# Designing a minibinder against an Agrococcus TfoX N-terminal domain-containing protein

Target sequence: MPNRPETLERILAALDPLPIRLQSMFGEHALYCDDRIFAFVCDDTLLLKLVPEAAELTEPLARGEAYPGSKPYGIVEVDRLGDVDWLHETVQTIAATQVPKPRKPSAARSAKPGR

Starting binder: QLPMSQETIYSHYDEVSEILNAEDGEKEMAELLEEMKKYLSSNLVNFIRDLIQAGKEGKKSKDEVLEMIWQILQDYYAQ

Backbone model:
């Protein structure tokens, strides 16, 4: 089922004022910080990418799949969204390990931006 | 599984975009998927093939297909 707008609003509010971009994908959503992917939202559930750099921060989280056959992601329970310092540190640590996604692929350099 | 350079992540992402927007591109897709097997399981390569095909057939948004593929490349092509 698609993510509910109320769920997305709650997650985004918890992440404010980090520079978050939400990207829709088949009713699910990818989350970027500074154009670096750090999480998925699937079935109204925030799933953090697991990276060695954030292992101690994400160790307590239950694990789930973000897409069929995916590596495990860390499930963020609703009550953890209120732990703002932990959430922001964890998100920034994960995002720092990722390369930025280009706004559009280089092969699409014509004057027609993707959107 | 071989570590991946940032250039390879961007190159394969660009190739998917080209294939999605081509009227044909079956040879290019087969070649790309074969290269992806160096880094991805057969199940993930098949998942990528199905996503690209759904995008070409209009069953899924091309932009959303590219988004999902970016996630897979970031998960598996090493940081």
């Amino acid at each position: 089922m698609p993510n509910r707008p109320e769920t997305l609003e709650r997650i985004l509010a918890a992440l404010d004022p980090l520079p978050i971009r939400l990207q829709s994908m088949f009713g699910e959503h990818a989350l970027y910080c500074d154009d670096r992917i750090f999480a998925f939202v699937c079935d109204d559930t925030l799933l953090l990418k697991l990276v060695p750099e954030a292992a101690e921060l994400t160790e307590p989280l239950a694990r789930g799949e973000a897409y069929p056959g995916s590596k495990p992601y860390g499930i963020v329970e609703v009550d953890r969204l209120g732990d703002v310092d932990w959430l922001h540190e964890t998100v920034q640590t994960i995002a720092a390990t990722q390369v930025p996604k280009p706004r559009k692929p280089s092969a699409a350099r014509s004057a027609k931006p993707g959107r | 599984q071989l570590p991946m350079s940032q250039e390879t992540i961007y190159s394969h992402y660009d190739e998917v975009s080209e294939i999605l927007n081509a009227e044909d591109g079956e040879k290019e897709m087969a070649e790309l998927l074969e290269e992806m097997k160096k880094y991805l399981s057969s199940n993930l390569v098949n998942f990528i093939r199905d996503l690209i095909q759904a995008g070409k057939e209009g069953k899924k948004s091309k932009d959303e297909v590219l988004e999902m593929i970016w996630q897979i490349l970031q998960d598996y092509y090493a940081q």

All structures and outcomes here are computed predictions, not measurements, and real binding may differ.

1. What is the effect of Q71F on how well the binder recognises the target? Result: Predicted recognition improves, and this mutant becomes the running best. In binder helix 4, Gln71 rests against target Ile37 and Phe40. Phe71 keeps these partners and also reaches target Met25, Ala66, Tyr67 and Tyr73. An aromatic ring probably suits this largely hydrophobic pocket better than a polar amide.

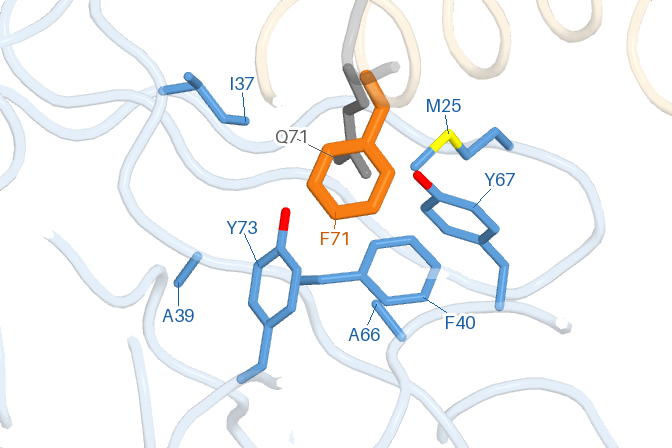
Q71F beside target Met25, Ile37, Phe40 and Tyr67, with the old side chain gray, the new one orange and target residues blue. The close-ups each come from a single predicted structure, whose polar contacts are dashed; the text counts only contacts that most of the models share.

2. With Y13F+E18I+E64A, is binding tightened or loosened? Result: Loosened, by the look of the prediction. In binder helix 1, Phe13 lacks the hydroxyl that bonded to target Lys101, and Ile18 drops a hydrogen bond to target Ser110. In helix 4, Ala64 gives up hydrogen bonds to target Ser24 and the Phe26 backbone. Any of these polar losses could contribute.

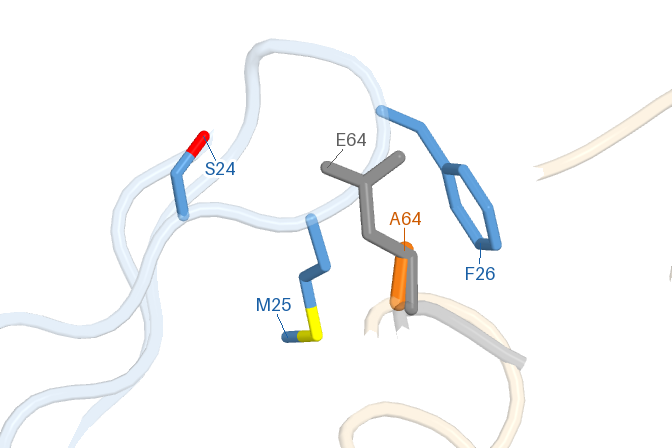
E64A beside target Ser24, Met25 and Phe26.

3. Does Q6E+D14Y+K60W help or hurt? Result: It hurts predicted binding. Binder positions 6 and 60 still touch target Val99 and Phe26, respectively. In helix 1, Tyr14 lies against target Pro102 and Pro105 but forfeits the aspartate's salt bridge to Arg109 and hydrogen bond to the Ser106 backbone. That trade is not isolated, so the cause stays open.

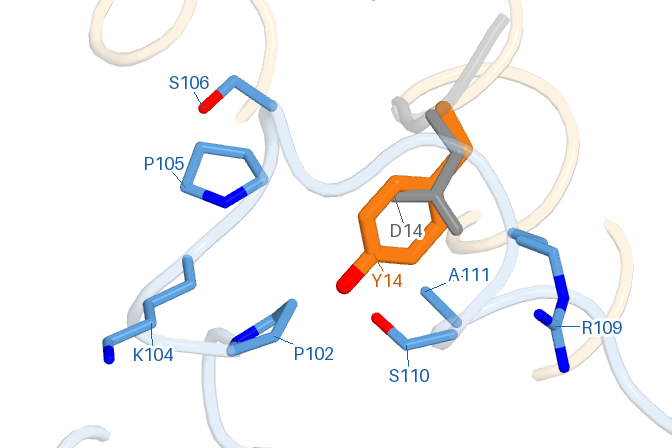
D14Y beside target Pro102, Pro105, Ser106 and Arg109.

4. Does Q6W+I9W+D75G make the binder–target association less stable? Result: Yes, far less stable in the prediction, with no reliable placement of the binder. Asp75 in binder helix 4 normally pairs with target Lys49 and hydrogen-bonds to target Tyr67 and Tyr73. Glycine removes that carboxylate, a plausible cause, although bulky tryptophans near target Val99 may also interfere.

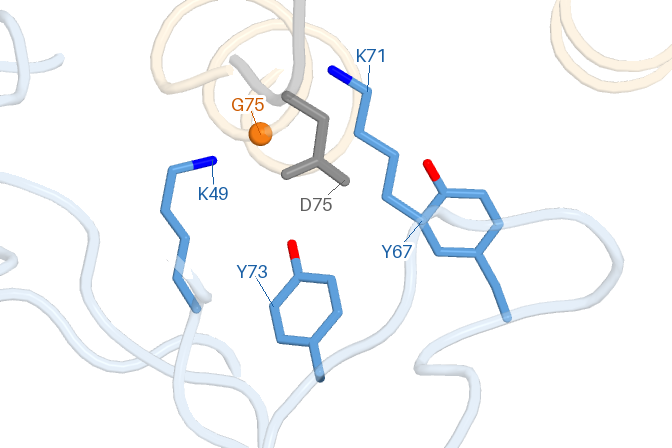
D75G, overlaid on the earlier design's pose, with target Lys49, Tyr67, Lys71 and Tyr73.

5. Weaker or stronger: the binder with Y10M+E67L+F71W? Result: Predicted to be weaker. Binder Met10, in helix 1, loses the tyrosine's hydrogen bond to the target Pro100 backbone. Leu67, in helix 4, cannot keep the glutamate's bonds to target Tyr32 and Lys101. Binder Trp71 hydrogen-bonds to target Tyr73 but touches less of the pocket, and the whole binder shifts.

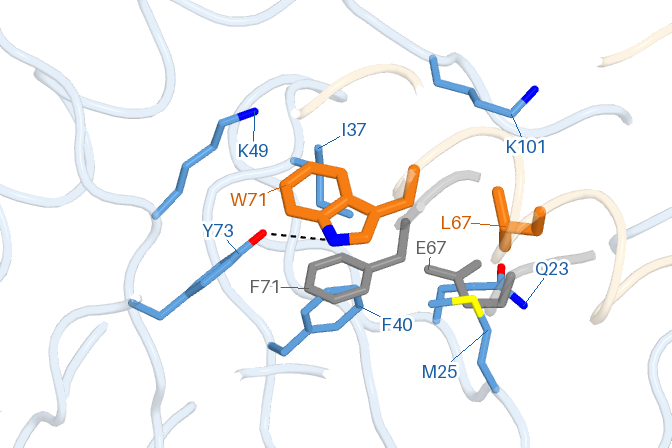
F71W and E67L among target Met25, Ile37, Phe40, Tyr73 and Lys101.

6. How does Y10E+E31R+D75E affect recognition of the target? Result: Predicted recognition suffers greatly. Binder Glu75 retains the aspartate's polar bonds, though not its packing against target Tyr73. Binder Glu10 lets go of target Pro100, Pro102 and Arg109, while position 31, in helix 2, has little contact to lose. Both the missing ring at 10 and the longer acid at 75 may matter.

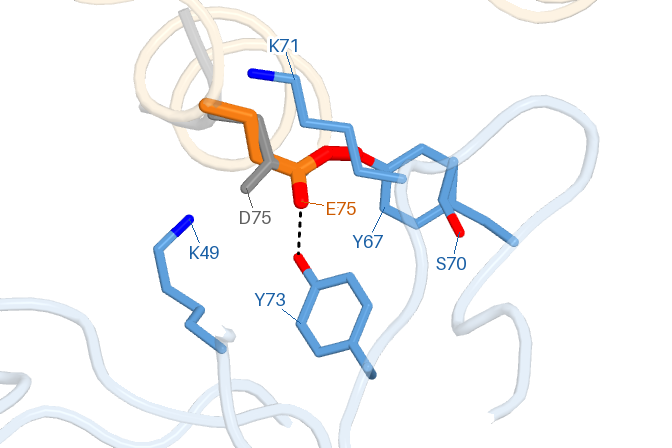
D75E beside target Lys49, Tyr67, Lys71 and Tyr73.

7. With E64D+F71V+Y76N, is binding tightened or loosened? Result: Seemingly neither, as modelled, so the running best stays. Binder Asp64 still bonds to the target Phe26 backbone, Val71 touches target Ile37, Phe40 and Tyr67, and Asn76 only grazes target Lys71, where the tyrosine rested. A smaller hydrophobic residue appears tolerable in the pocket in this combination.

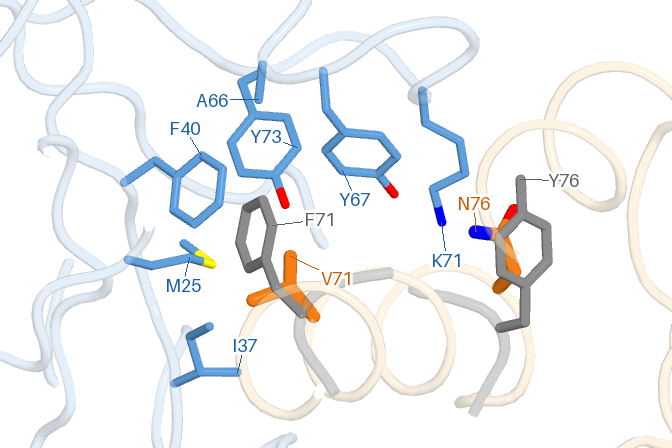
F71V and Y76N among target Ile37, Phe40, Tyr67 and Lys71.

8. Does E18D+E64D+F71V help or hurt? Result: Neither, in the prediction, and it is not kept. Binder Asp18 loses the hydrogen bond to target Ser110, which suggests that bond is dispensable. Binder Asp64 again holds the target Phe26 backbone while releasing Ser24, and Val71 keeps a reduced footing on target Ile37 and Tyr67.

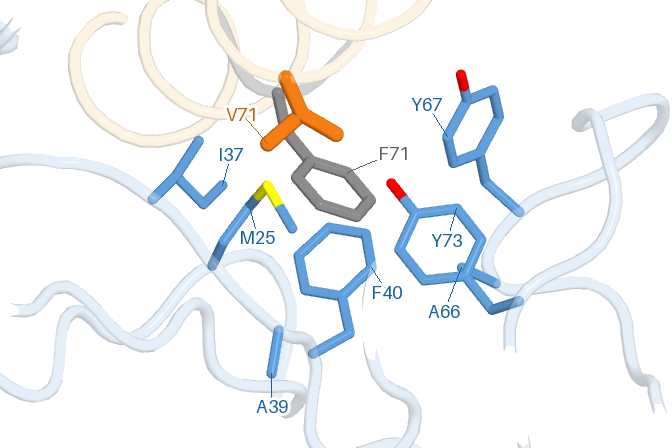
F71V beside target Met25, Ile37, Phe40 and Tyr67.

9. Does E64S+F71Y+D75A make the association less stable? Result: Yes, the computed association is much less stable. The binder's position is too uncertain to read new contacts. Chemically, helix 4 loses the acids that engaged target Ser24, Phe26 and Lys49, and gains a hydroxyl at its pocket position. Removal of binder Asp75 is the feature shared with mutant 4.

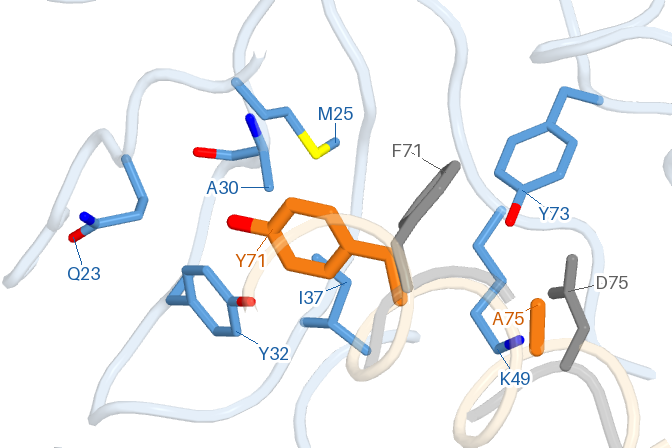
F71Y and D75A, overlaid on the earlier design's pose, with target Met25, Ile37, Lys49 and Tyr73.

10. Weaker or stronger: the binder with Q79L? Result: Weaker, as predicted by the model. Gln79, the binder's last residue, hydrogen-bonds to the backbone of target Thr97, which leucine merely brushes. Because this substitution stands alone, it suggests that a polar side chain serves this end of the chain better.

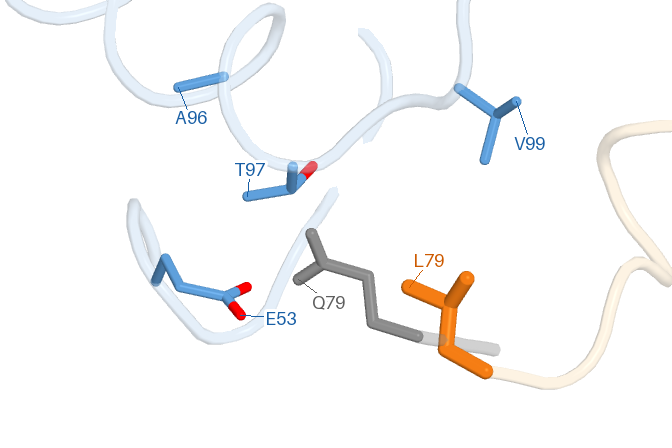
Q79L beside target Ala96, Thr97 and Val99.

11. What does I72A do to recognition of the target? Result: Predicted recognition suffers. At this helix 4 position, both isoleucine and alanine touch target Tyr67, but alanine offers the ring much less hydrophobic surface, which probably accounts for the decline. Binder Glu64 also loses its hydrogen bond to target Ser24.

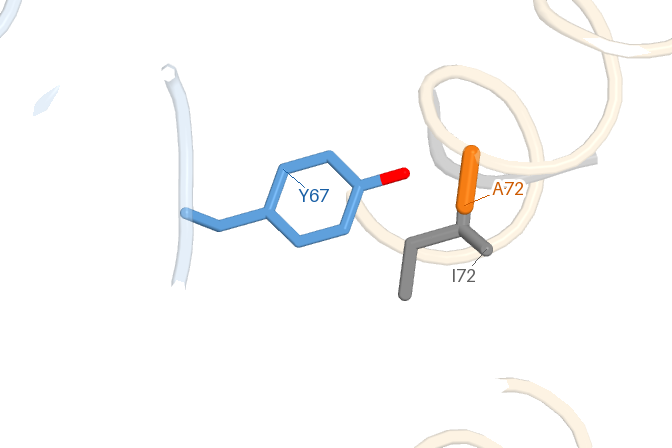
I72A beside target Tyr67.

12. With E18M+L51R+Y77E, is binding tightened or loosened? Result: Greatly loosened, according to the prediction. Arg51, in binder helix 3, still meets target Phe26 but brings a charge to a hydrophobic contact. Glu77, just beyond helix 4, largely loses the tyrosine's contact with target Val99. These charges seem likelier causes than binder Met18, whose lost bond to target Ser110 looks dispensable in mutant 8.

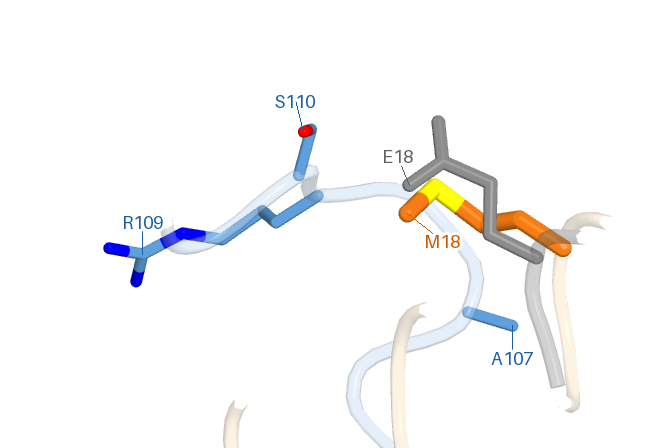
E18M beside target Ala107, Arg109 and Ser110.

13. Does Y10I+E67N+F71W help or hurt? Result: It badly hurts predicted binding. Binder Trp71 reaches further, to target Ala30 and Ala39. However, binder Ile10 cannot bond to the target Pro100 backbone, and Asn67 leaves target Tyr32 and swaps the Lys101 salt bridge for a hydrogen bond. As in mutant 5, tryptophan either fails to offset such losses or adds to them.

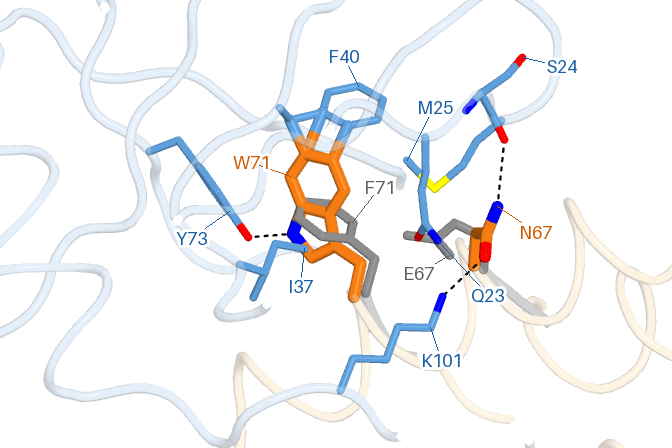
F71W and E67N among target Ser24, Met25, Phe40, Tyr73 and Lys101.

14. Does D14Y+N43H+Q74M make the association less stable? Result: No, it is predicted to become more stable, and these substitutions join Q71F in the running best. In binder helix 4, Met74 gives up a hydrogen bond to target Lys49 but extends from Ile37 to Gln98 and Val99. His43, in helix 3, newly skims target Pro68 and Gly69, and Tyr14 lies on target Pro102 and Pro105. Added nonpolar contact may explain the gain, but no single substitution can be credited.

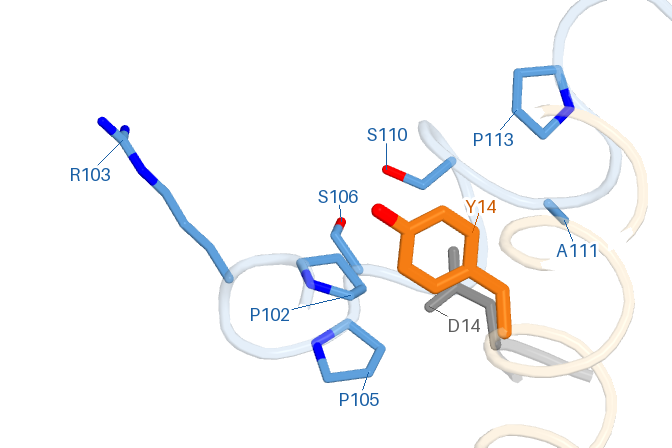
D14Y beside target Pro102, Pro105 and Ser106.

15. Weaker or stronger: the binder with E7F+E15D+D75Y? Result: Far weaker in the prediction, which finds no dependable bound arrangement. In the running best, binder Glu7 has no lasting partner and Glu15 pairs with target Lys112. The likeliest problem is binder Tyr75, which puts a large neutral ring where a compact acid met target Lys49.

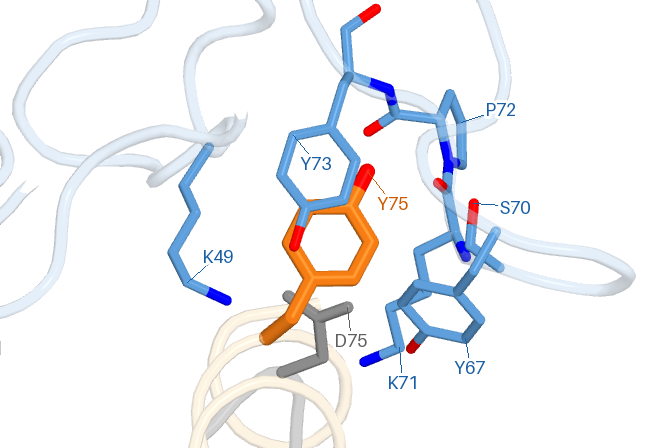
D75Y, overlaid on the earlier design's pose, with target Lys49, Tyr67, Lys71 and Tyr73.

16. How does Y10A+I72A+D75Y change recognition of the target? Result: Predicted recognition suffers severely, and where the binder sits is unclear. It loses the tyrosine that held target Pro100 and Pro102, the isoleucine against target Tyr67, and the acid paired with target Lys49. I72A is already unfavorable alone, so the damage may be cumulative.

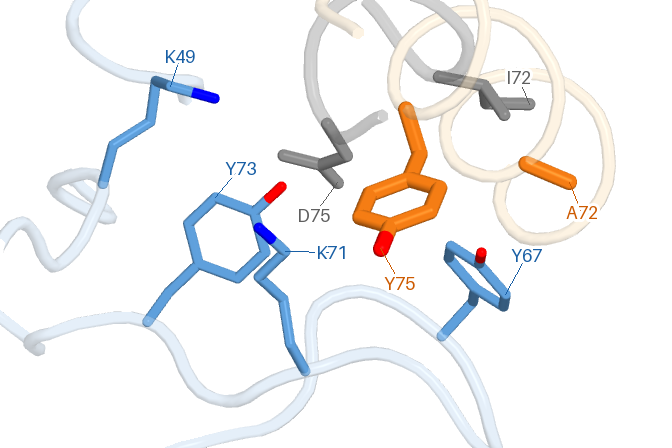
D75Y and I72A among target Lys49, Tyr67, Lys71 and Tyr73.

17. With Y14M, is binding tightened or loosened? Result: Apparently neither in the model, so the binder keeps Tyr14. Methionine makes no consistent contact where tyrosine lay against target Pro102 and Pro105. That packing therefore seems to contribute little, which hints that the gain in mutant 14 does not depend on this ring.

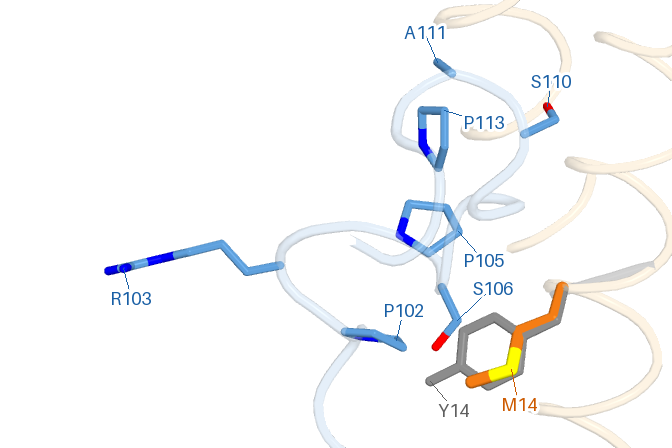
Y14M beside target Pro102, Pro105 and Ser106.

18. Does S11Q+E18G+E64Y help or hurt? Result: It hurts computed binding. Binder Tyr64 stays against target Met25 and Phe26 but loses the hydrogen bond to the latter's backbone, and binder Leu51, Lys60 and Met68 all part from that phenylalanine. This disruption is a plausible cause. Binder positions 11 and 18 had only glancing contacts, though glycine could also destabilise helix 1.

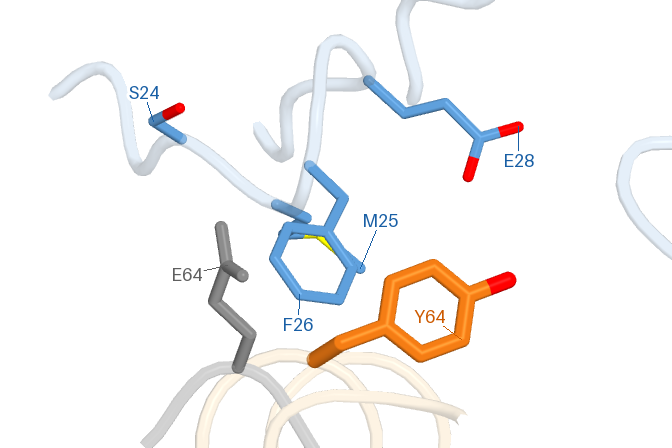
E64Y beside target Ser24, Met25 and Phe26.

19. Does E15D+M74I+Y77V make the association less stable? Result: No, the modelled association becomes more stable, and this mutant becomes the running best. Binder Asp15 loses the salt bridge to target Lys112, Ile74 retains only target Ile37, and Val77 scarcely reaches target Val99. Although binder Tyr13 regains its hydrogen bond to target Lys101, the contacts do not explain the improvement.

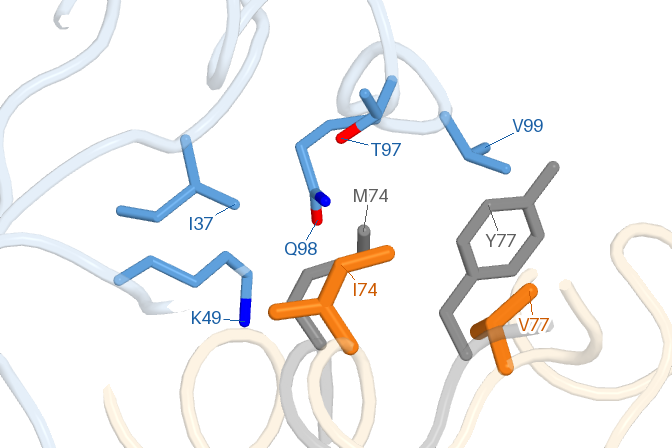
M74I and Y77V among target Ile37, Gln98 and Val99.

The best design overall carries D14Y+E15D+N43H+Q71F+Q74I+Y77V. It is predicted to bind far better than the starting binder, and its interface is modelled with confidence.

Final binder: QLPMSQETIYSHYYDVSEILNAEDGEKEMAELLEEMKKYLSSHLVNFIRDLIQAGKEGKKSKDEVLEMIWFILIDYVAQ

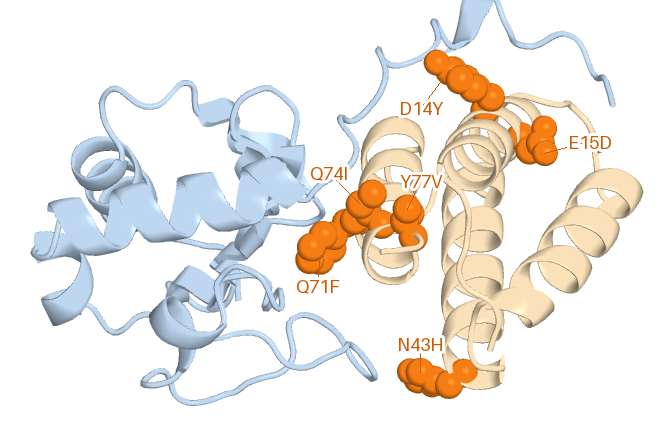
The final complex, with the target pale blue, the binder pale orange and side chains that differ from the start as orange spheres.

The predictions favor an interface carried by binder helix 4. Position 71 suits a hydrophobic side chain in the pocket lined by target Met25, Ile37, Phe40 and Tyr67: phenylalanine improves on glutamine, valine is tolerated in combination, and tryptophan and tyrosine appear only in poorer mutants. Binder position 72 prefers isoleucine to alanine, and nonpolar residues at 74 accompany gains.

Around this core, the predictions favor acids on the binder: Asp75 facing target Lys49, Tyr67 and Tyr73, glutamate or aspartate at 64 for the target Phe26 backbone, and Glu67 for target Lys101. They also favor keeping binder Tyr10 and Tyr13 along the target's proline-rich loop, Leu51 against target Phe26, and Gln79 bonded to target Thr97.

The change most worth avoiding is replacement of binder Asp75, since every mutant lacking it is predicted to bind far worse, though always alongside other substitutions. Losing binder Tyr10, removing the acids at 64 and 67, and placing charges at 51 and 77 also look unfavorable, with the same caveat.